Q: A lysine on one of the target's helices sits beside a phenylalanine, putting a positive charge next to a greasy patch. The target is a PIN domain-containing protein from Runella, or possibly one domain of it, and the binder is an 85-residue minibinder.

Target: MKKAFIDTNFLIKLLNIQDPAHKNAVAYFKYFVENQIIIIVSSIAVGEYCVQGEITHLPLKNLQTLNYNILHAIKAGKCGFIAFNARKNKEITVERIVITNDVKLFAQAEIEKVTFYVTGDTKSKSIFDLLRKEAGLSYQFIDINKPLQESFGVLF

Starting binder: MSLDELYDEIVRRLDSIEDSSDEEYEELIDLAKEYADKLAGSGEDPEHAARLVDILEGYEKSGSISSAMAHLIFFVGKMKRHRRQ

Folding the sequences together gives this model.
């Protein structure tokens, strides 16, 4: 069973018709639904969305929501150690807060054995690539700024 | 339009939803309202009729057209699987 893990960035783009990536977000979302790929969202991402977004806009009934647990936190700590050291050594240049937020989600996605990690956040890619190399993340990173066909090879 | 014709038109519009204008989104909502009303009135599929009514009531409260479209994508996905049985 394939699983697509979405983040706050994806949710914002899906639910804001004015976002430049909205059309792509809808296309990816429709693809996952039509192909019976389980769409997963972390309680962390829901919380981040709710800072400015309305919870009633989220189709939570149709999404698989995951609580952030102790196993996720332990893995996130290991990933954080790798990422903060890489930042200290100037191997990556992202802000500390981006690392803190992203390692939690990348770790949760790995523990939950997702197939795809789906986002439009370009800053997340450098951290993902580092952790794939150094922590062995096993899932595929999907950048929704690219058309659906580039990611999945599907003709419309 | 018949129930089947309404369903087919809704599916057709959702197949290209990512290219739709704001006006086309509103037209799709109107089609969904007509389908919900006729489906409920028919008695043929009360579970799906109720779900569609819930989606439309959620839209009236939230005012978010993009949220409504996300819910409709899920609804039609489920309907397609149901109809294949």
């Amino acid at each position: 069973m394939k699983k697509a893990f979405i983040d706050t960035n994806f949710l914002i783009k899906l639910l804001n018709i004015q976002d430049p990536a909205h059309k792509n977000a809808v296309a990816y979302f429709k693809y996952f639904v039509e192909n019976q790929i389980i769409i997963i969202v972390s309680s962390i991402a829901v919380g981040e969305y709710c800072v400015q977004g309305e919870i009633t806009h989220l189709p939570l009934k149709n999404l698989q929501t995951l609580n952030y647990n102790i196993l996720h936190a332990i893995k996130a700590g290991k990933c954080g150690f790798i990422a903060f050291n890489a930042r200290k050594n100037k191997e990556i240049t992202v802000e500390r807060i981006v690392i803190t937020n992203d390692v939690k989600l990348f770790a949760q996605a790995e523990i939950e054995k997702v197939t795809f990690y789906v986002t439009g956040d370009t800053k997340s890619k450098s951290i993902f690539d580092l952790l794939r190399k150094e922590a062995g993340l096993s899932y595929q990173f999907i950048d929704i700024n690219k058309p659906l066909q580039e990611s999945f090879g599907v003709l419309f | 339009m018949s129930l089947d014709e309404l369903y087919d038109e809704i599916v057709r519009r959702l197949d290209s939803i990512e290219d739709s204008s704001d006006e086309e989104y509103e037209e799709l909502i109107d089609l969904a309202k007509e389908y919900a009303d006729k489906l409920a009135g028919s008695g043929e599929d009360p579970e799906h009729a109720a779900r569609l009514v819930d989606i439309l009531e959620g839209y009236e409260k939230s005012g978010s057209i993009s949220s409504a479209m996300a819910h409709l994508i899920f609804f039609v996905g489920k309907m397609k699987r149901h109809r294949r049985q």

How do they meet?

A: That lysine is the target's K30. The binder's helix 1 engages it through E18 and the backbone of L14 and D15, while helix 4 lies across the target's F29, V33, H57 and P59. All structures and binding effects here are computed, with no experimental test behind them. Each variant is compared with the incumbent, the best design so far.

Q: What does I65V do in the binder's helix 4?

A: Predicted binding is stronger, and this becomes the incumbent. I65 only grazes the target's I17, and valine has no steady contact, so the benefit is probably indirect. The binder's own I17 now rests on target V26, its D22 meets target I17, and its S66 shifts a backbone hydrogen bond from target L15 to I17.

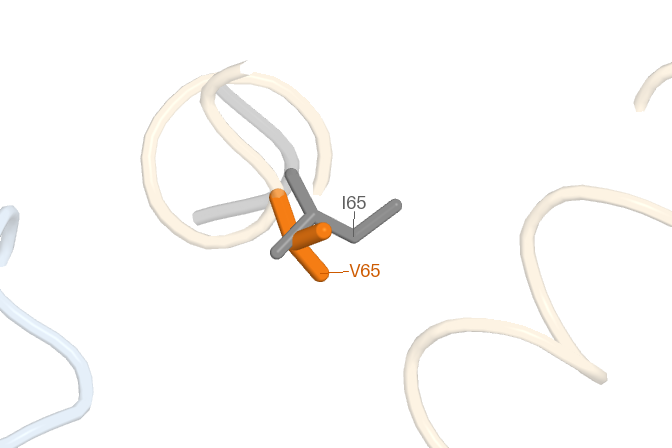
The binder's I65V, with the old side chain gray and the new one orange; target residues would be blue, but none is close enough to draw. Each close-up shows one of several predicted models, with close polar atoms joined by dashes; the text goes by what most predictions agree on, which may be fewer bonds.

Q: And S62N/M69I, in helices 3 and 4?

A: The predicted effect is positive, and both are kept. The binder's longer N62 lies against target H57, which serine hardly reaches. Neither residue at 69 touches the target steadily. The improved fit may help, but the replacements cannot be credited separately.

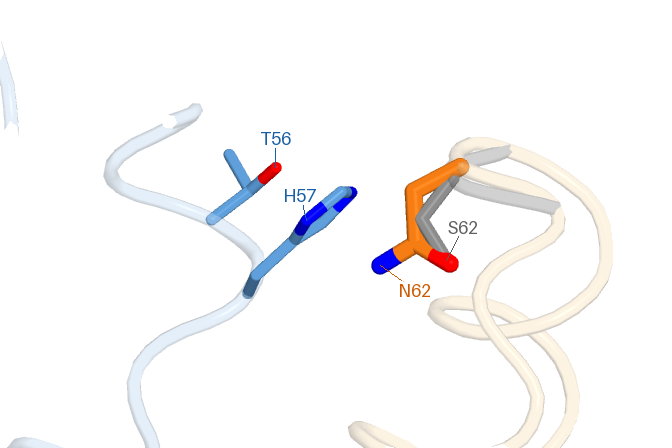
S62N beside the target's T56 and H57.

Q: What about S66A/F74N, both in helix 4?

A: Predicted binding is about the same, so the incumbent stays. A66 still touches target L15 but has no hydroxyl for hydrogen bonding. N74 trades phenylalanine's broad contact with target F29, V33, P59, N62 and L63 for a hydrogen-bonded contact with that N62. The ring may be dispensable, or the replacements may offset each other.

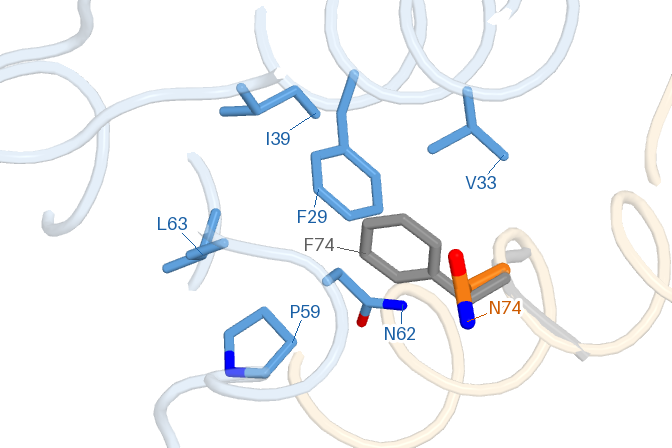
F74N among target residues including F29, V33, P59 and N62.

Q: How does E18D/H71K fare, in helices 1 and 4?

A: The predicted effect is neutral, and neither is adopted. The shorter D18 preserves the salt bridge to target K30 and the contact with A27. K71 stays against target P59 and adds a hydrogen bond to the backbone of T56. The old roles are still filled, which may explain the tie.

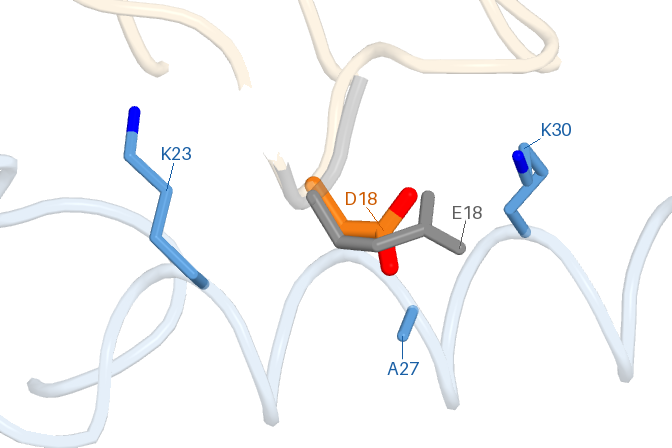
E18D with the target's K23, A27 and K30.

Q: What comes of R51Y/F74V, in helices 3 and 4?

A: This pair gives stronger predicted binding and becomes the incumbent. Binder position 51 exchanges a hydrogen bond to target N62 for a ring against K61, whose long hydrocarbon stem suits an aromatic neighbor. V74 touches only target F29 and N62, while the binder's H71 gains a hydrogen bond to the backbone of target L58. A smaller residue at 74 may let the helix settle differently, though the tyrosine could also be responsible.

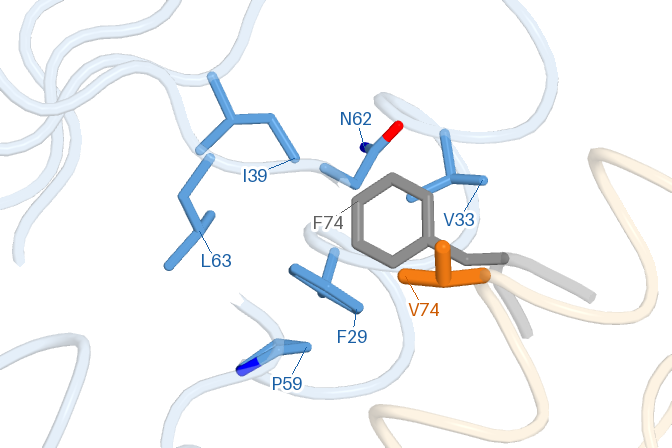
F74V near the target's F29, V33, P59 and N62.

Q: And I17F/S67R, in helices 1 and 4?

A: Predicted binding is much weaker. F17 keeps target V26 but loses K30, and the binder's L14 and D15 backbone bonds to K30 disappear along with the E18 salt bridge. A new D15 salt bridge apparently cannot compensate. R67 moves its hydrogen bond from the backbone of target H57 to that of T56, so either replacement could contribute.

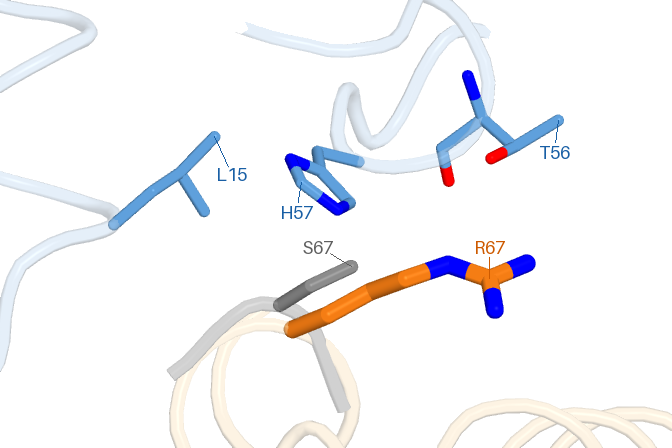
S67R facing the target's L15, T56 and H57.

Q: What does the binder's I17L do alone?

A: Its predicted effect is negative. Leucine gives up the packing on target V26 and K30, making a backbone hydrogen bond to K23 instead. Again the binder's D15 forms a salt bridge to K30 while the backbone bonds to it vanish. Leucine and isoleucine are the same size, so branching close to the backbone seems to matter.

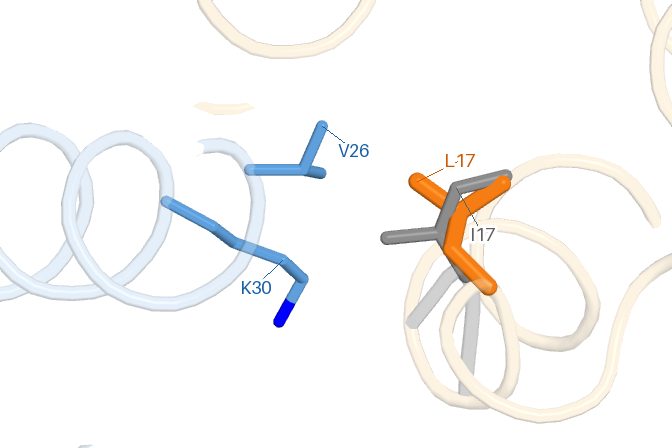
I17L next to the target's V26 and K30.

Q: What about Y51D/A70Y, in helices 3 and 4?

A: Predicted binding is far weaker. D51 loses the contact with target K61. Where alanine only brushes the surface, Y70 presses on target L15, F29 and P59 and hydrogen-bonds to the backbone of H57 and L58. Yet the binder's H71 loses its own bond to L58, so the large ring may displace useful interactions.

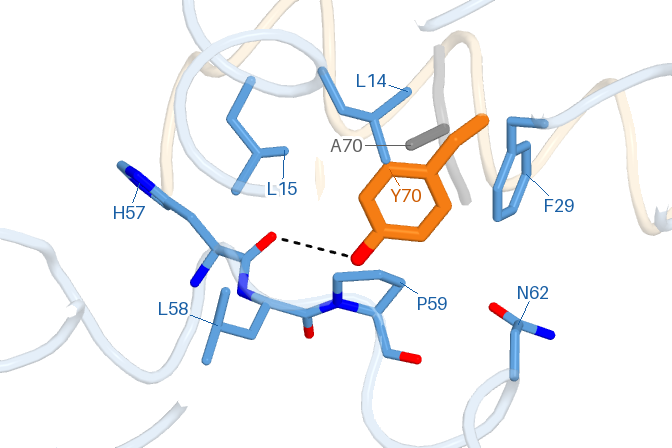
A70Y amid target residues including L15, F29, H57, L58 and P59.

Q: How does Y51W/I73Y do, in the same helices?

A: The predicted effect is strongly negative, with no reliable placement of the binder, so new contacts cannot be read. The incumbent's I73 fits against target F29, K30 and V33. Tyrosine might be too bulky there, but tryptophan at 51 is not cleared either.

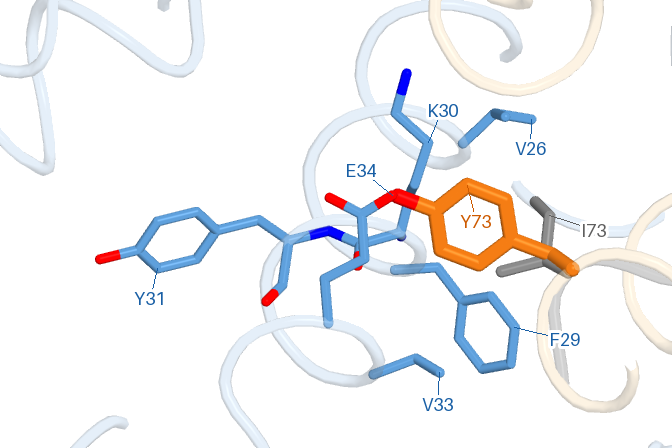
I73Y laid onto the earlier design's pose, near the target's F29, K30 and V33.

Q: And S20Y/Y25E, in the loop after helix 1 and in helix 2?

A: Much weaker binding is predicted. Y20 retains serine's backbone bond to target K23. The binder's Y25 lies across target I17, H22 and K23 and hydrogen-bonds to H22, whereas glutamate offers only a salt bridge to K23. An exposed charge pair is probably a poor substitute for that ring.

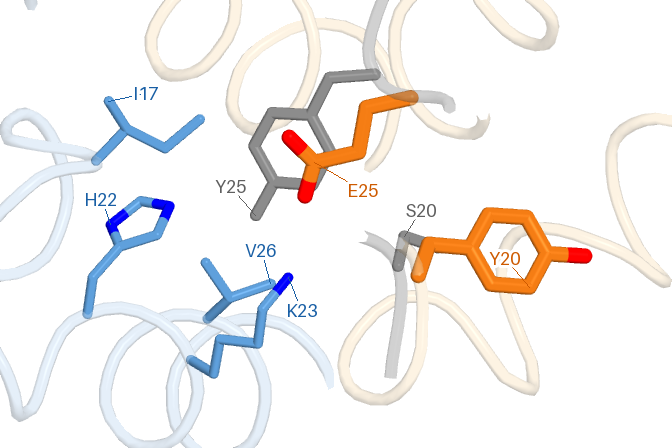
Y25E and S20Y with the target's I17, H22, K23 and V26.

Q: What happens with Y25L/H71E, in helices 2 and 4?

A: Predicted binding is far weaker, and the binder's position is too uncertain to assign contacts. Leucine lacks the hydroxyl that could bond to target H22, and glutamate, normally charged, cannot donate a hydrogen bond to the backbone of target L58. Either loss might matter.

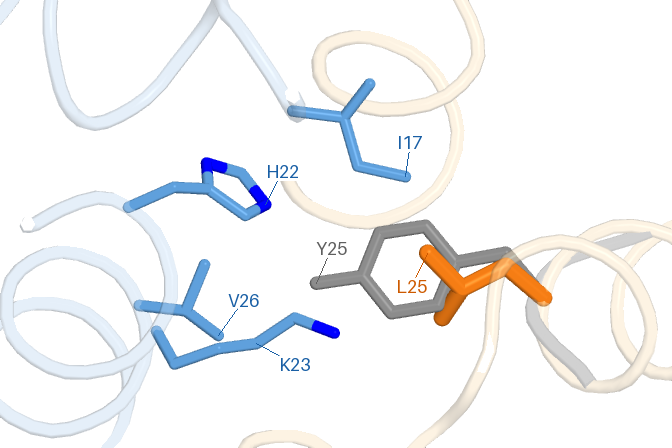
Y25L laid onto the earlier design's pose, by the target's I17, H22, K23 and V26.

Q: What about I17W/E18V, neighbors in helix 1?

A: The pair has a large negative predicted effect. W17 touches target V26 but not K30, and V18 cannot form a salt bridge. The binder's backbone bonds to K30 go too, as with phenylalanine and leucine at 17, suggesting the same disturbance of helix 1.

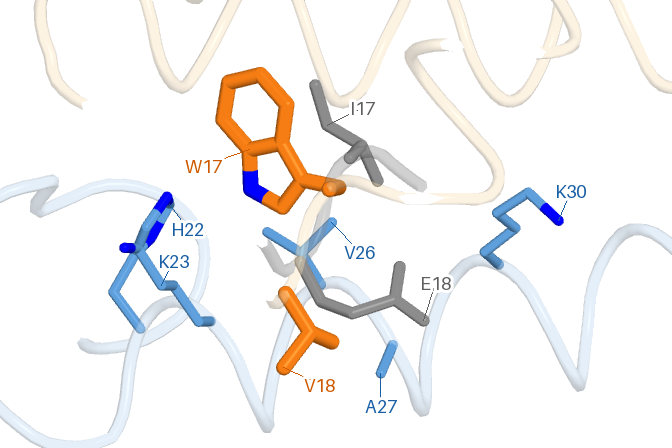
I17W and E18V opposite the target's K23, V26, A27 and K30.

Q: And I17V/S66A, in helices 1 and 4?

A: Predicted binding is stronger, making this the incumbent. V17 only skims target V26 and K30, but the backbone bonds to K30 survive, perhaps because valine branches like isoleucine. A66 stays on target L15 while losing the hydrogen bond to target I17, and the binder's H71 gains packing against L58. These contacts do not clearly explain the gain or apportion it.

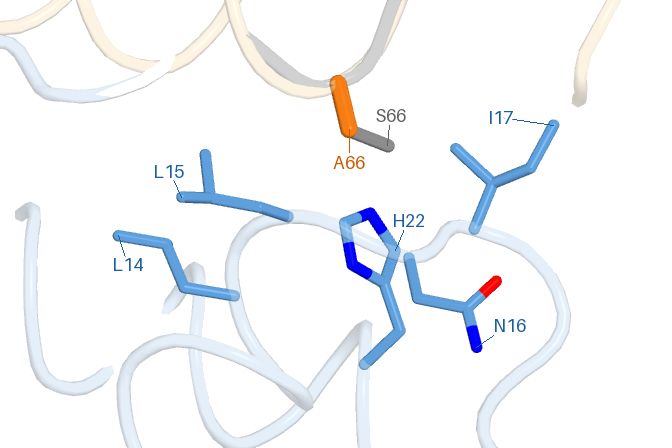
S66A beside the target's L14, L15, N16, I17 and H22.

Q: What does D15F do in helix 1?

A: It makes predicted binding much weaker. Phenylalanine removes a negative charge near target E34 and lies against K30 and E34, which sounds helpful. However, this position's backbone bond to K30 is lost, as is the binder's E18 salt bridge. The ring probably disrupts the polar grip on that lysine.

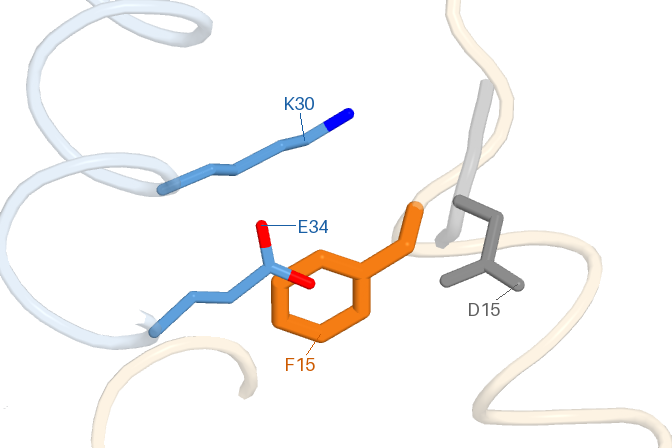
D15F against the target's K30 and E34.

Q: What about restoring starting residues in helix 4 with A66S/V74F?

A: The predicted effect is negative. S66 hydrogen-bonds to the backbone of target L15, and F74 regains its broad hydrophobic contact. Meanwhile the binder's H71 lets go of target L58, and its N62 loses a hydrogen bond to target T56. Holding this loop may be worth more than the added packing.

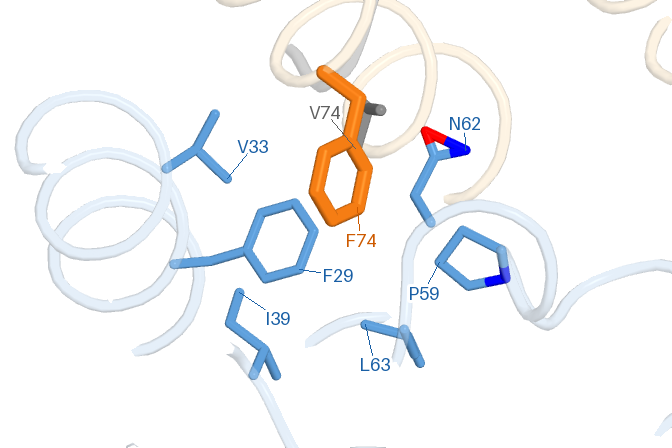
V74F among the target's F29, V33, P59, N62 and L63.

Q: How does E18Y/I73F fare, in helices 1 and 4?

A: Predicted binding is far weaker, and no dependable binding position emerges. Tyrosine removes the charge that pairs with target K30, while phenylalanine puts a ring where isoleucine fits beside that same lysine. Lost charge and crowding are both plausible causes.

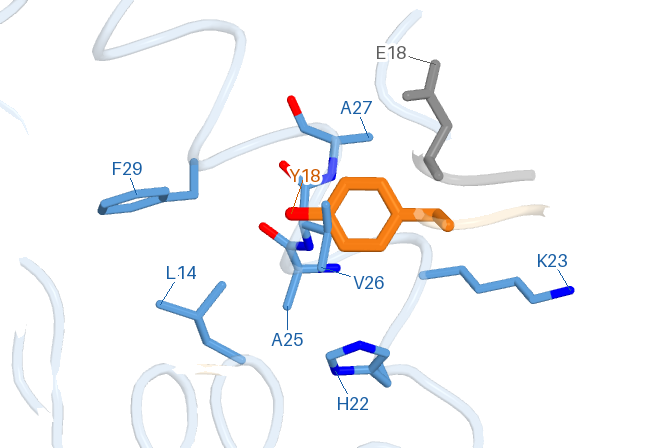
E18Y laid onto the earlier design's pose, near the target's K23, V26, A27 and F29.

Q: And Y51R/V74N, in helices 3 and 4?

A: Weaker binding is predicted. R51 finds no steady partner, losing the contact with target K61, and the binder's N62 loses its bond to T56. N74 touches target F29 and N62 just as valine does. Since asparagine at 74 was tolerated earlier, the missing tyrosine is a reasonable suspect, though unproven.

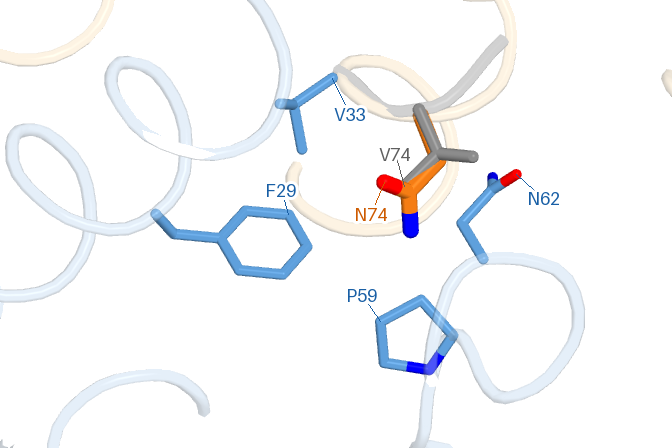
V74N with the target's F29, V33, P59 and N62.

Q: Which design comes out best overall?

A: The one carrying I17V/R51Y/S62N/I65V/S66A/M69I/F74V. Its predicted binding is much stronger than the starting binder's, and its interface is modeled with confidence.

Final binder: MSLDELYDEIVRRLDSVEDSSDEEYEELIDLAKEYADKLAGSGEDPEHAAYLVDILEGYEKNGSVASAIAHLIVFVGKMKRHRRQ

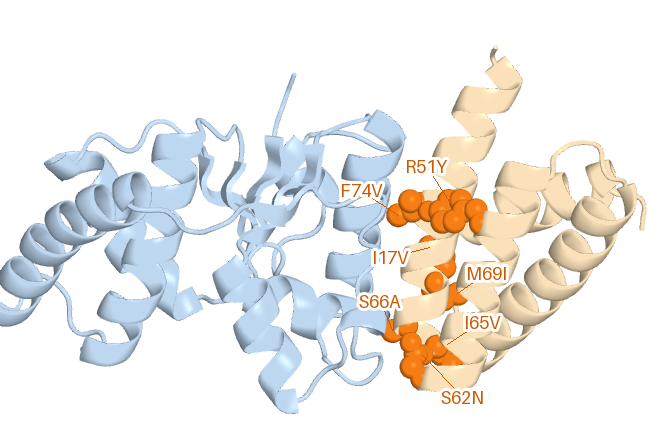
The final complex, with the target pale blue, the binder pale orange and side chains that differ from the start as orange spheres.

Q: What does this target want from a binder?

A: The predictions favor a polar grip on target K30, using the backbone of binder residues 14 and 15 and an acidic side chain at 18, with valine or isoleucine at 17. They favor compact hydrophobic residues at binder positions 73 and 74 against target F29, and tyrosines at 25 and 51 against target H22 and K61. Along the target's T56 to P59 stretch, they favor hydrogen-bonding side chains such as the binder's N62, S67 and H71, with small residues nearby at 66 and 70.

They disfavor phenylalanine at binder position 15, leucine at 17, and variants with aromatic rings at 17, 18, 70 or 73, although those rings appear only alongside other replacements. Extra contact seems a poor trade when it costs the hydrogen bonds to target K30 or L58.